# Designing a minibinder against Alkalimonas RecX

The binder covers a mostly helical surface of the regulatory protein RecX from Alkalimonas, where leucine, alanine and aromatic side chains lie among charged and polar ones.

Target sequence: MNLNELKKSALQLLARREYSTQQLQQRLQTKTTDDQLVQQVIVWCQAENYQSDTRFVEMLLRSRLGKGYGPLYIQQECRRHGICMTLLQQQLAQLEPDWLELAQSIYLKKYGGTAITSASERAKRQRYLQQRGFYPEDCSAALKNIRS

Starting design, a 69-residue minibinder: DKIDEFARSFLESKDEKEAVENAKKIFSGEVDDDDLAIIAAMLWKRFGRTRDPKEVRKVISRLIKILKK

All structures and binding outcomes described here are computed, not measured.

At the start, the binder's third helix sets I38, A41 and M42 against a patch formed by target L11, Q12, L14, A15 and Y50. On the same helix, K45 and R46 pair with target E18 and E48, respectively. The fourth helix brings I66 and L67 to the region around target K7, K8 and W44.

Each round is compared with the reference, the best design so far, which is initially the starting design. Residues belong to the binder unless identified as the target's.

## Round 1: I38R + I66V

Does I38R + I66V hurt the binder's predicted binding?

Result: Yes, severely. In the reference, I38 rests against target L11, Q12 and A15, and I66 against target K7, K8 and W44. The variant cannot be placed reliably, so its contacts are unknown. A charge beside a nonpolar patch and a shorter side chain at 66 may both weaken packing.

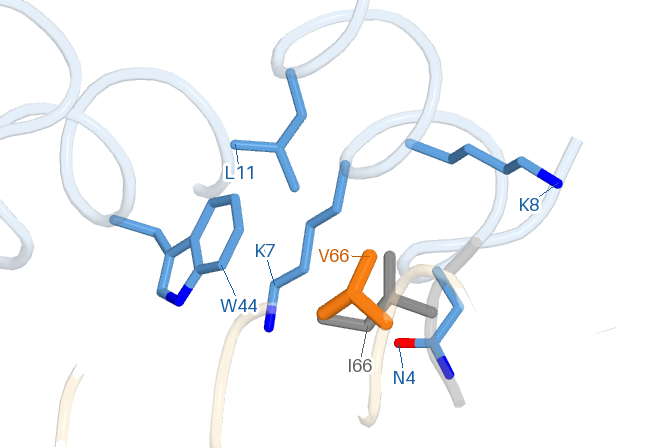
I66V, with the old side chain in gray, the new one in orange, and target N4, K7, K8, L11 and W44 in blue. These views use one predicted model apiece and draw its polar contacts as dashes; the text counts only contacts that most of the models share.

## Round 2: K45E + L67G

How does predicted binding shift, if at all, with K45E + L67G?

Result: It shifts sharply downward. K45 forms a salt bridge with target E18 and hydrogen-bonds to the backbone of target L14. The variant binds in a different pose, with E45 paired to target K8, while G67 loses the leucine's hold on that lysine. Reversing the charge plausibly disfavors the original site, and glycine may loosen helix 4.

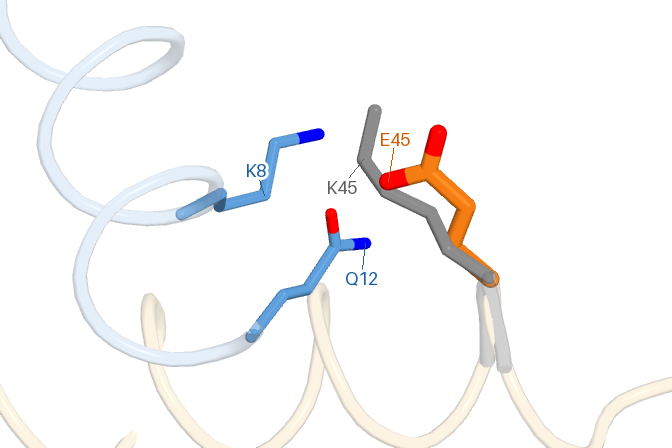
K45E near target K8 and Q12, with the old binder laid onto the new pose.

## Round 3: M42P + R46A

Is the M42P + R46A variant predicted to hold the target more tightly?

Result: Seemingly not; its grip loosens greatly. M42 nestles among target L11, L14, A15 and Y50, and R46 pairs with target E48. No dependable binding arrangement emerges for the variant. Proline probably distorts helix 3, and alanine cannot form a salt bridge.

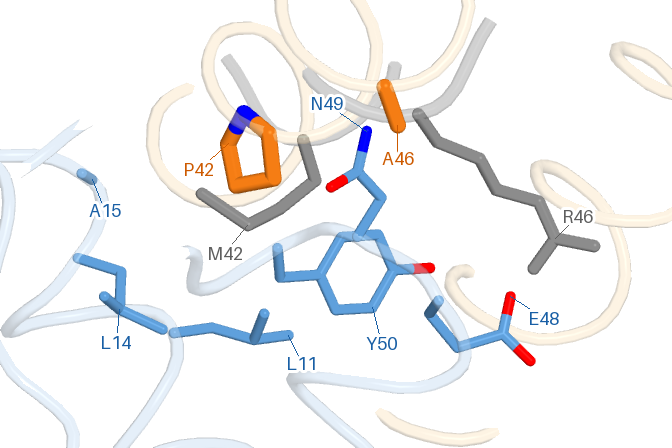
M42P + R46A beside target L11, L14, A15, E48 and Y50.

## Round 4: K45Y + L67E

What is the expected binding outcome of K45Y + L67E?

Result: Probably much diminished binding. Tyrosine lacks the positive charge that K45 offers target E18, and glutamate replaces a leucine lying against target K8. Although glutamate could in principle pair with that lysine, the variant's position is too uncertain to assign contacts.

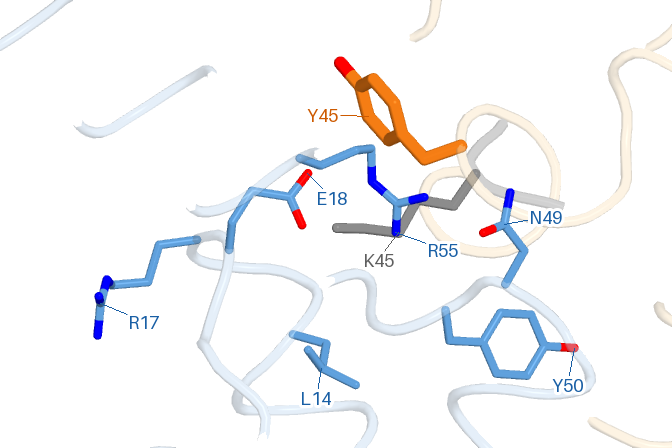
K45Y laid onto the earlier design's pose, near target L14, E18, N49, Y50 and R55.

## Round 5: A41R + R46K

Is A41R + R46K predicted to hurt binding?

Result: No, binding is essentially unchanged, and the reference stays. R41 keeps alanine's contact with target A15 and adds a hydrogen bond to its backbone. K46, like arginine, pairs with target E48 and leans on target Y50. K45 and L67 also gain contacts, yet the additions bring no net predicted benefit.

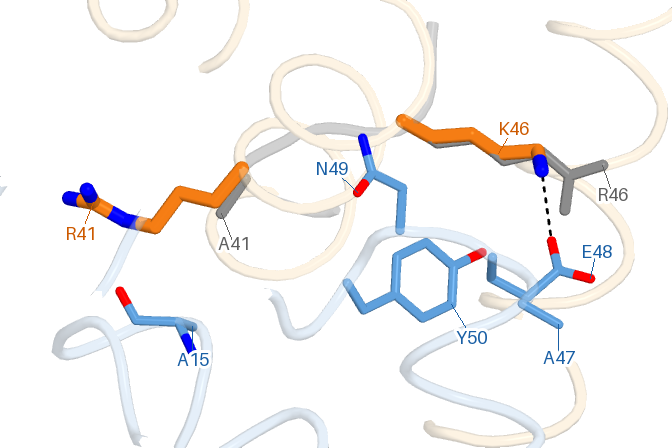
A41R + R46K with target A15, E48, N49 and Y50.

## Round 6: R46N + L63Y

Which way, if either, does modelled binding move with R46N + L63Y?

Result: It moves far downward. N46 exchanges the salt bridge for hydrogen bonds to target N49 and the backbone of target E48. On helix 4, L63 only grazes the target, whereas Y63 presses against target Y50 and hydrogen-bonds to it. The new bonds may not repay the lost charge pair, or the ring may fit poorly.

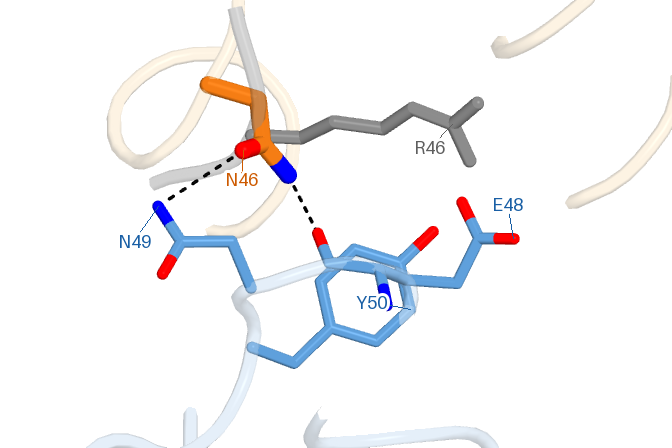
R46N beside target E48, N49 and Y50.

## Round 7: W44F + R46K

Does the W44F + R46K variant hold on more tightly in the prediction?

Result: Seemingly yes, and it becomes the reference. K46 preserves arginine's salt bridge to target E48 and its packing against target Y50. Binder position 44 makes no lasting target contact as either tryptophan or phenylalanine, so the contacts do not explain the gain. The smaller ring might suit the binder's own fold, but neither substitution is tested alone.

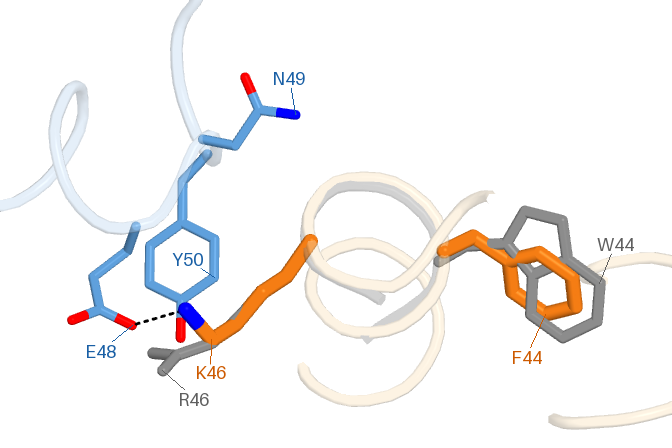
W44F + R46K with target E48, N49 and Y50.

## Round 8: I66E + K69A

What binding outcome is expected from I66E + K69A?

Result: Probably diminished binding. E66 forms a salt bridge with target K7 but gives up isoleucine's packing, including that against target W44. Loop position 69 only skims the target before and after. Elsewhere, D35 pairs with target K8 and I38 loses target A15. The new charge pairs seem a poor exchange for nonpolar contact.

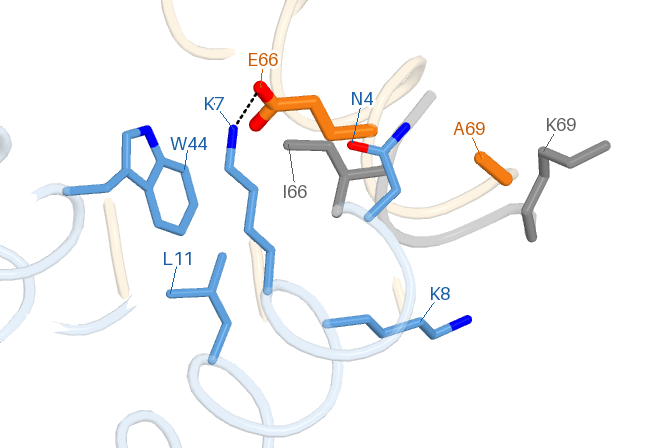
I66E + K69A near target N4, K7, K8 and W44.

## Round 9: E55G + V59T

Does E55G + V59T hurt computed binding?

Result: No, it helps, and both substitutions join W44F + R46K in the reference. Both lie on helix 4, where position 55 has no stable target contact and position 59 merely brushes target Y50, before and after. L63 now packs against target W44, while K46 loses packing on target E48 but keeps the salt bridge. A subtle resettling of helix 4 could explain the gain, though neither substitution can be credited alone.

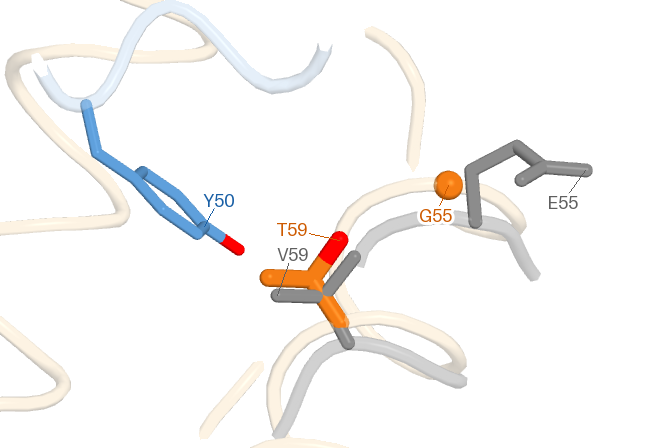
E55G + V59T with target Y50.

## Round 10: L63F + I66F

How, if at all, does L63F + I66F shift predicted binding?

Result: It shifts downward. L63 and I66 both touch target W44 in the reference, and neither phenylalanine does. F63 lies against target L11 and Y50, and F66 against target N4, K7 and K8, while I38 loses target L11. The rings may fit around the target's tryptophan less well than branched aliphatic side chains.

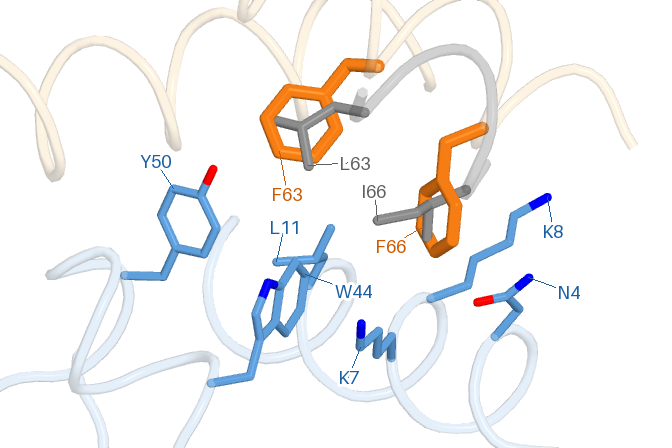
L63F + I66F among target N4, K7, K8, L11, W44 and Y50.

## Round 11: A41L + I66W

Is the A41L + I66W variant expected to grip the target more tightly?

Result: Seemingly not; its grip loosens. L41 reaches only target A15, as alanine does. W66 hydrogen-bonds to target N4 and spreads over target K7, K8 and L11, but leaves target W44. I38 also loses target A15, suggesting that the added bulk displaces useful packing.

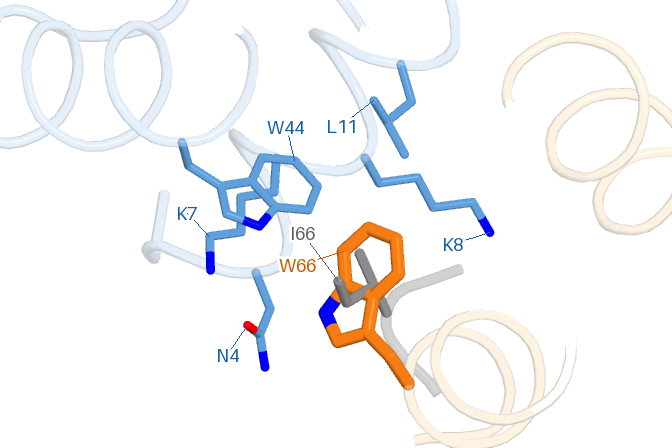
I66W beside target N4, K7, K8, L11 and W44.

## Round 12: K45F + L63V

What is the expected effect of K45F + L63V on binding?

Result: Probably a large loss. The variant finds no convincing placement on the target. Phenylalanine cannot reproduce lysine's bonds to target E18 and the backbone of target L14, and valine may be too short to span target W44 and Y50 as L63 does.

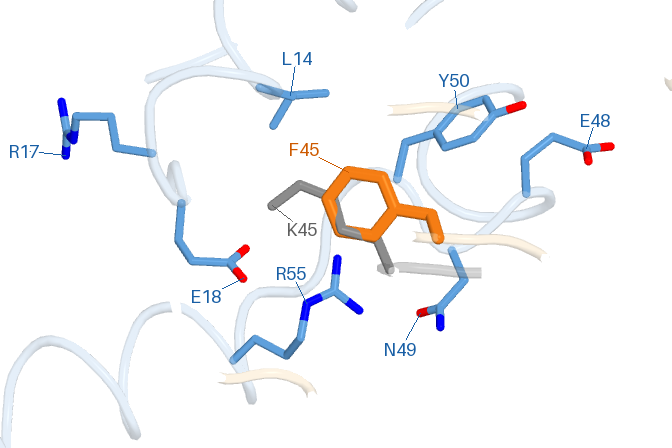
K45F with target L14, E18, N49, Y50 and R55.

## Round 13: K46I + L63Y

Does K46I + L63Y hurt modelled binding?

Result: Yes, badly. I46 still touches target Y50 but cannot pair with target E48. Y63 contacts target L11 in place of target W44 and Y50, and K45 loses its links to target N49 and Y50. The hold on this target loop appears to suffer at several points.

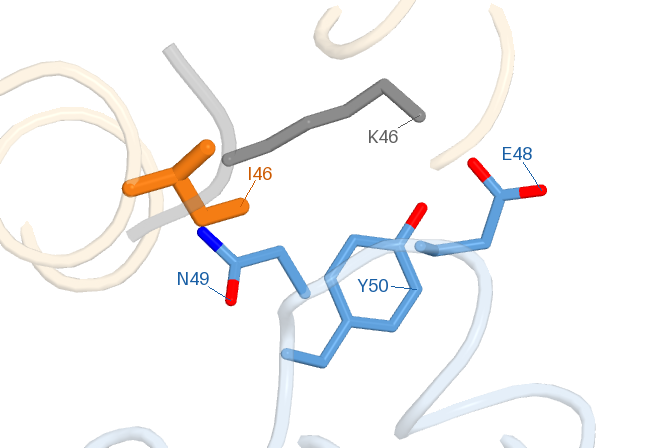
K46I beside target E48, N49 and Y50.

## Round 14: A41V + M42Y

Does predicted binding shift with A41V + M42Y, and in which direction?

Result: It shifts steeply downward. V41 keeps the contact with target A15, but Y42 retains only target Y50, losing methionine's contacts with target L11, L14 and A15. K45, K46 and L63 also lose packing. A rigid, polar-tipped ring probably cannot settle where flexible methionine does.

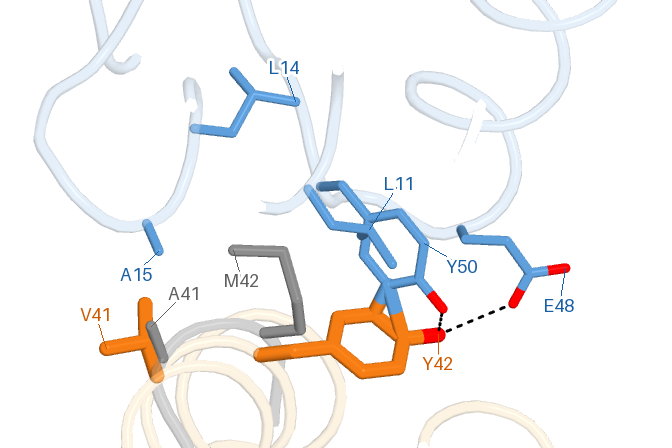
A41V + M42Y near target L11, L14, A15 and Y50.

## Round 15: M42F + I66W

Does the M42F + I66W variant have a tighter predicted hold on the target?

Result: Seemingly not; its grip loosens greatly. F42 touches the same target residues as methionine, and W66 keeps target K7 and W44 while adding target N4. However, K45 loses its contacts with target N49, Y50 and R55. Larger side chains may preserve their own contacts while disturbing those nearby.

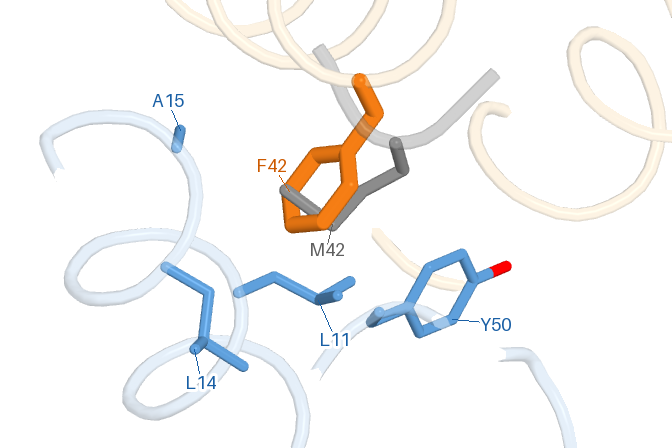
M42F among target L11, L14, A15 and Y50.

## Round 16: M42V + K45W

What is M42V + K45W expected to do to binding?

Result: Probably diminish it greatly. No trustworthy pose is available to show new contacts. Valine is shorter than methionine and less suited to a helix, so it may underfill the patch around target L11 and L14. Tryptophan puts an uncharged ring where lysine pairs with target E18.

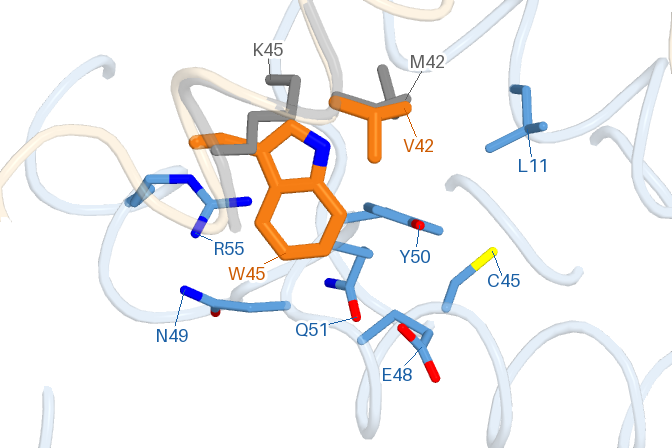
M42V + K45W laid onto the earlier design's pose, near target L11, N49, Y50 and R55.

## Round 17: K45I + L67S

Is K45I + L67S expected to hurt binding?

Result: Yes, by a wide margin. I45 keeps packing against target Y50 but none of lysine's polar links. S67 scarcely reaches target K8, which L67 holds through packing and a backbone hydrogen bond. A new salt bridge between D35 and target K8 apparently cannot compensate.

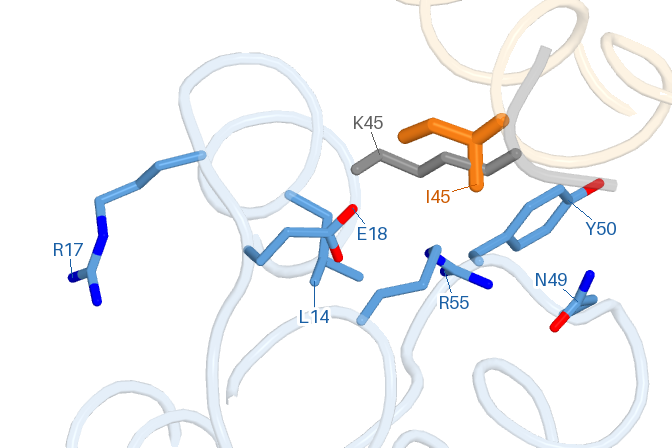
K45I with target L14, E18, N49, Y50 and R55.

## Round 18: K46E + L63Q

How does computed binding move, if at all, with K46E + L63Q?

Result: It moves downward. E46 puts a negative charge near target E48, replacing a salt bridge, and Q63 gives up leucine's packing on target W44 and Y50. E46, Q63 and R62 all hydrogen-bond to target Y50, which may soften the loss.

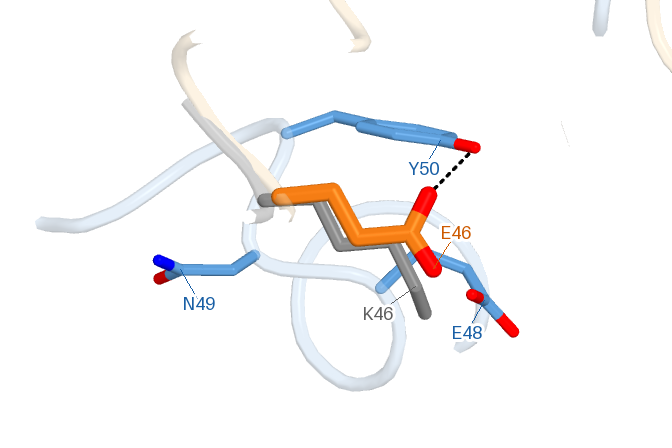
K46E beside target E48, N49 and Y50.

## Round 19: A41G + K69R

Is the A41G + K69R variant predicted to hold on more tightly?

Result: Seemingly not; its grip stays similar, and the reference is kept. G41 loses alanine's contact with target A15, and R69 brings a like charge close to target K8, which K69 only grazes. K45 loses its salt bridge to target E18, while K46 and L67 gain packing. These changes may roughly cancel.

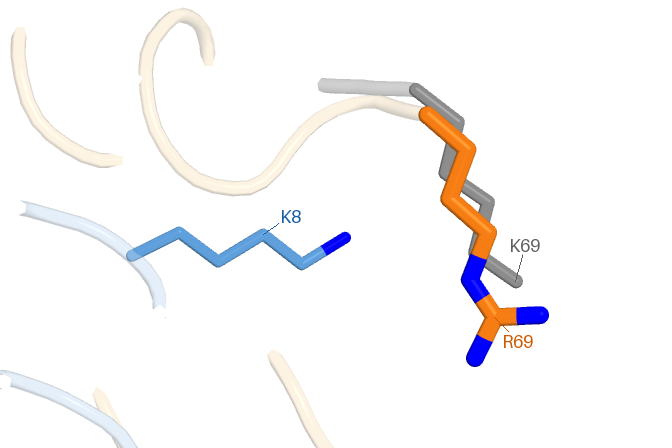
K69R near target K8.

## What this target wants from a binder

The best design overall is the reference from round 9, carrying W44F + R46K + E55G + V59T. It is predicted to bind far better than the starting design, with a confidently modelled interface.

Final sequence: DKIDEFARSFLESKDEKEAVENAKKIFSGEVDDDDLAIIAAMLFKKFGRTRDPKGVRKTISRLIKILKK

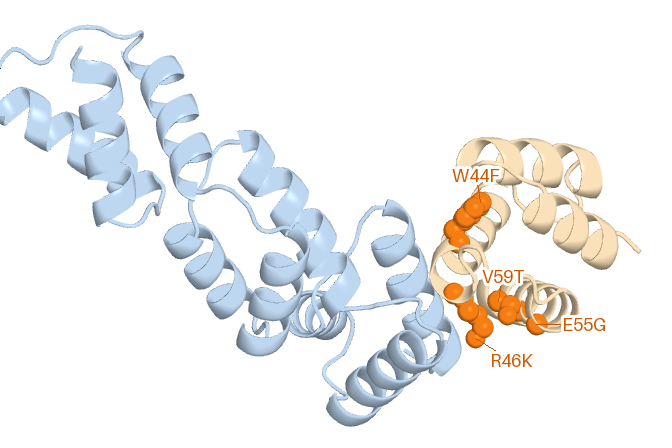
The whole final complex, with the target in pale blue, the binder in pale orange and the side chains that differ from the start as orange spheres.

The predictions favor keeping the chemistry of the main contacts while adjusting their surroundings: of the retained substitutions, only the conservative R46K alters such a contact. Because substitutions come in pairs, preferences at individual positions are inferences.

For the nonpolar surface, the predictions favor medium-sized, nonaromatic side chains. I38 and flexible M42 cover the patch around target L11 and A15, L63 and I66 meet target W44, and L67 rests on target K8. Positions 41 and 69 appear more tolerant.

Beside that surface, they favor lysine at 45 and a positive charge at 46, facing target E18 and E48 while packing against target Y50. Every pair that replaces K45 is predicted to bind far worse. Its salt bridge disappears in round 19 without a net penalty, however, so its hydrogen bonding and packing probably matter too.

The predictions argue against aromatic bulk at 42, 63 or 66, against shortening the main nonpolar side chains or making them polar, against proline in helix 3, and against removing or reversing the positive charges at 45 and 46.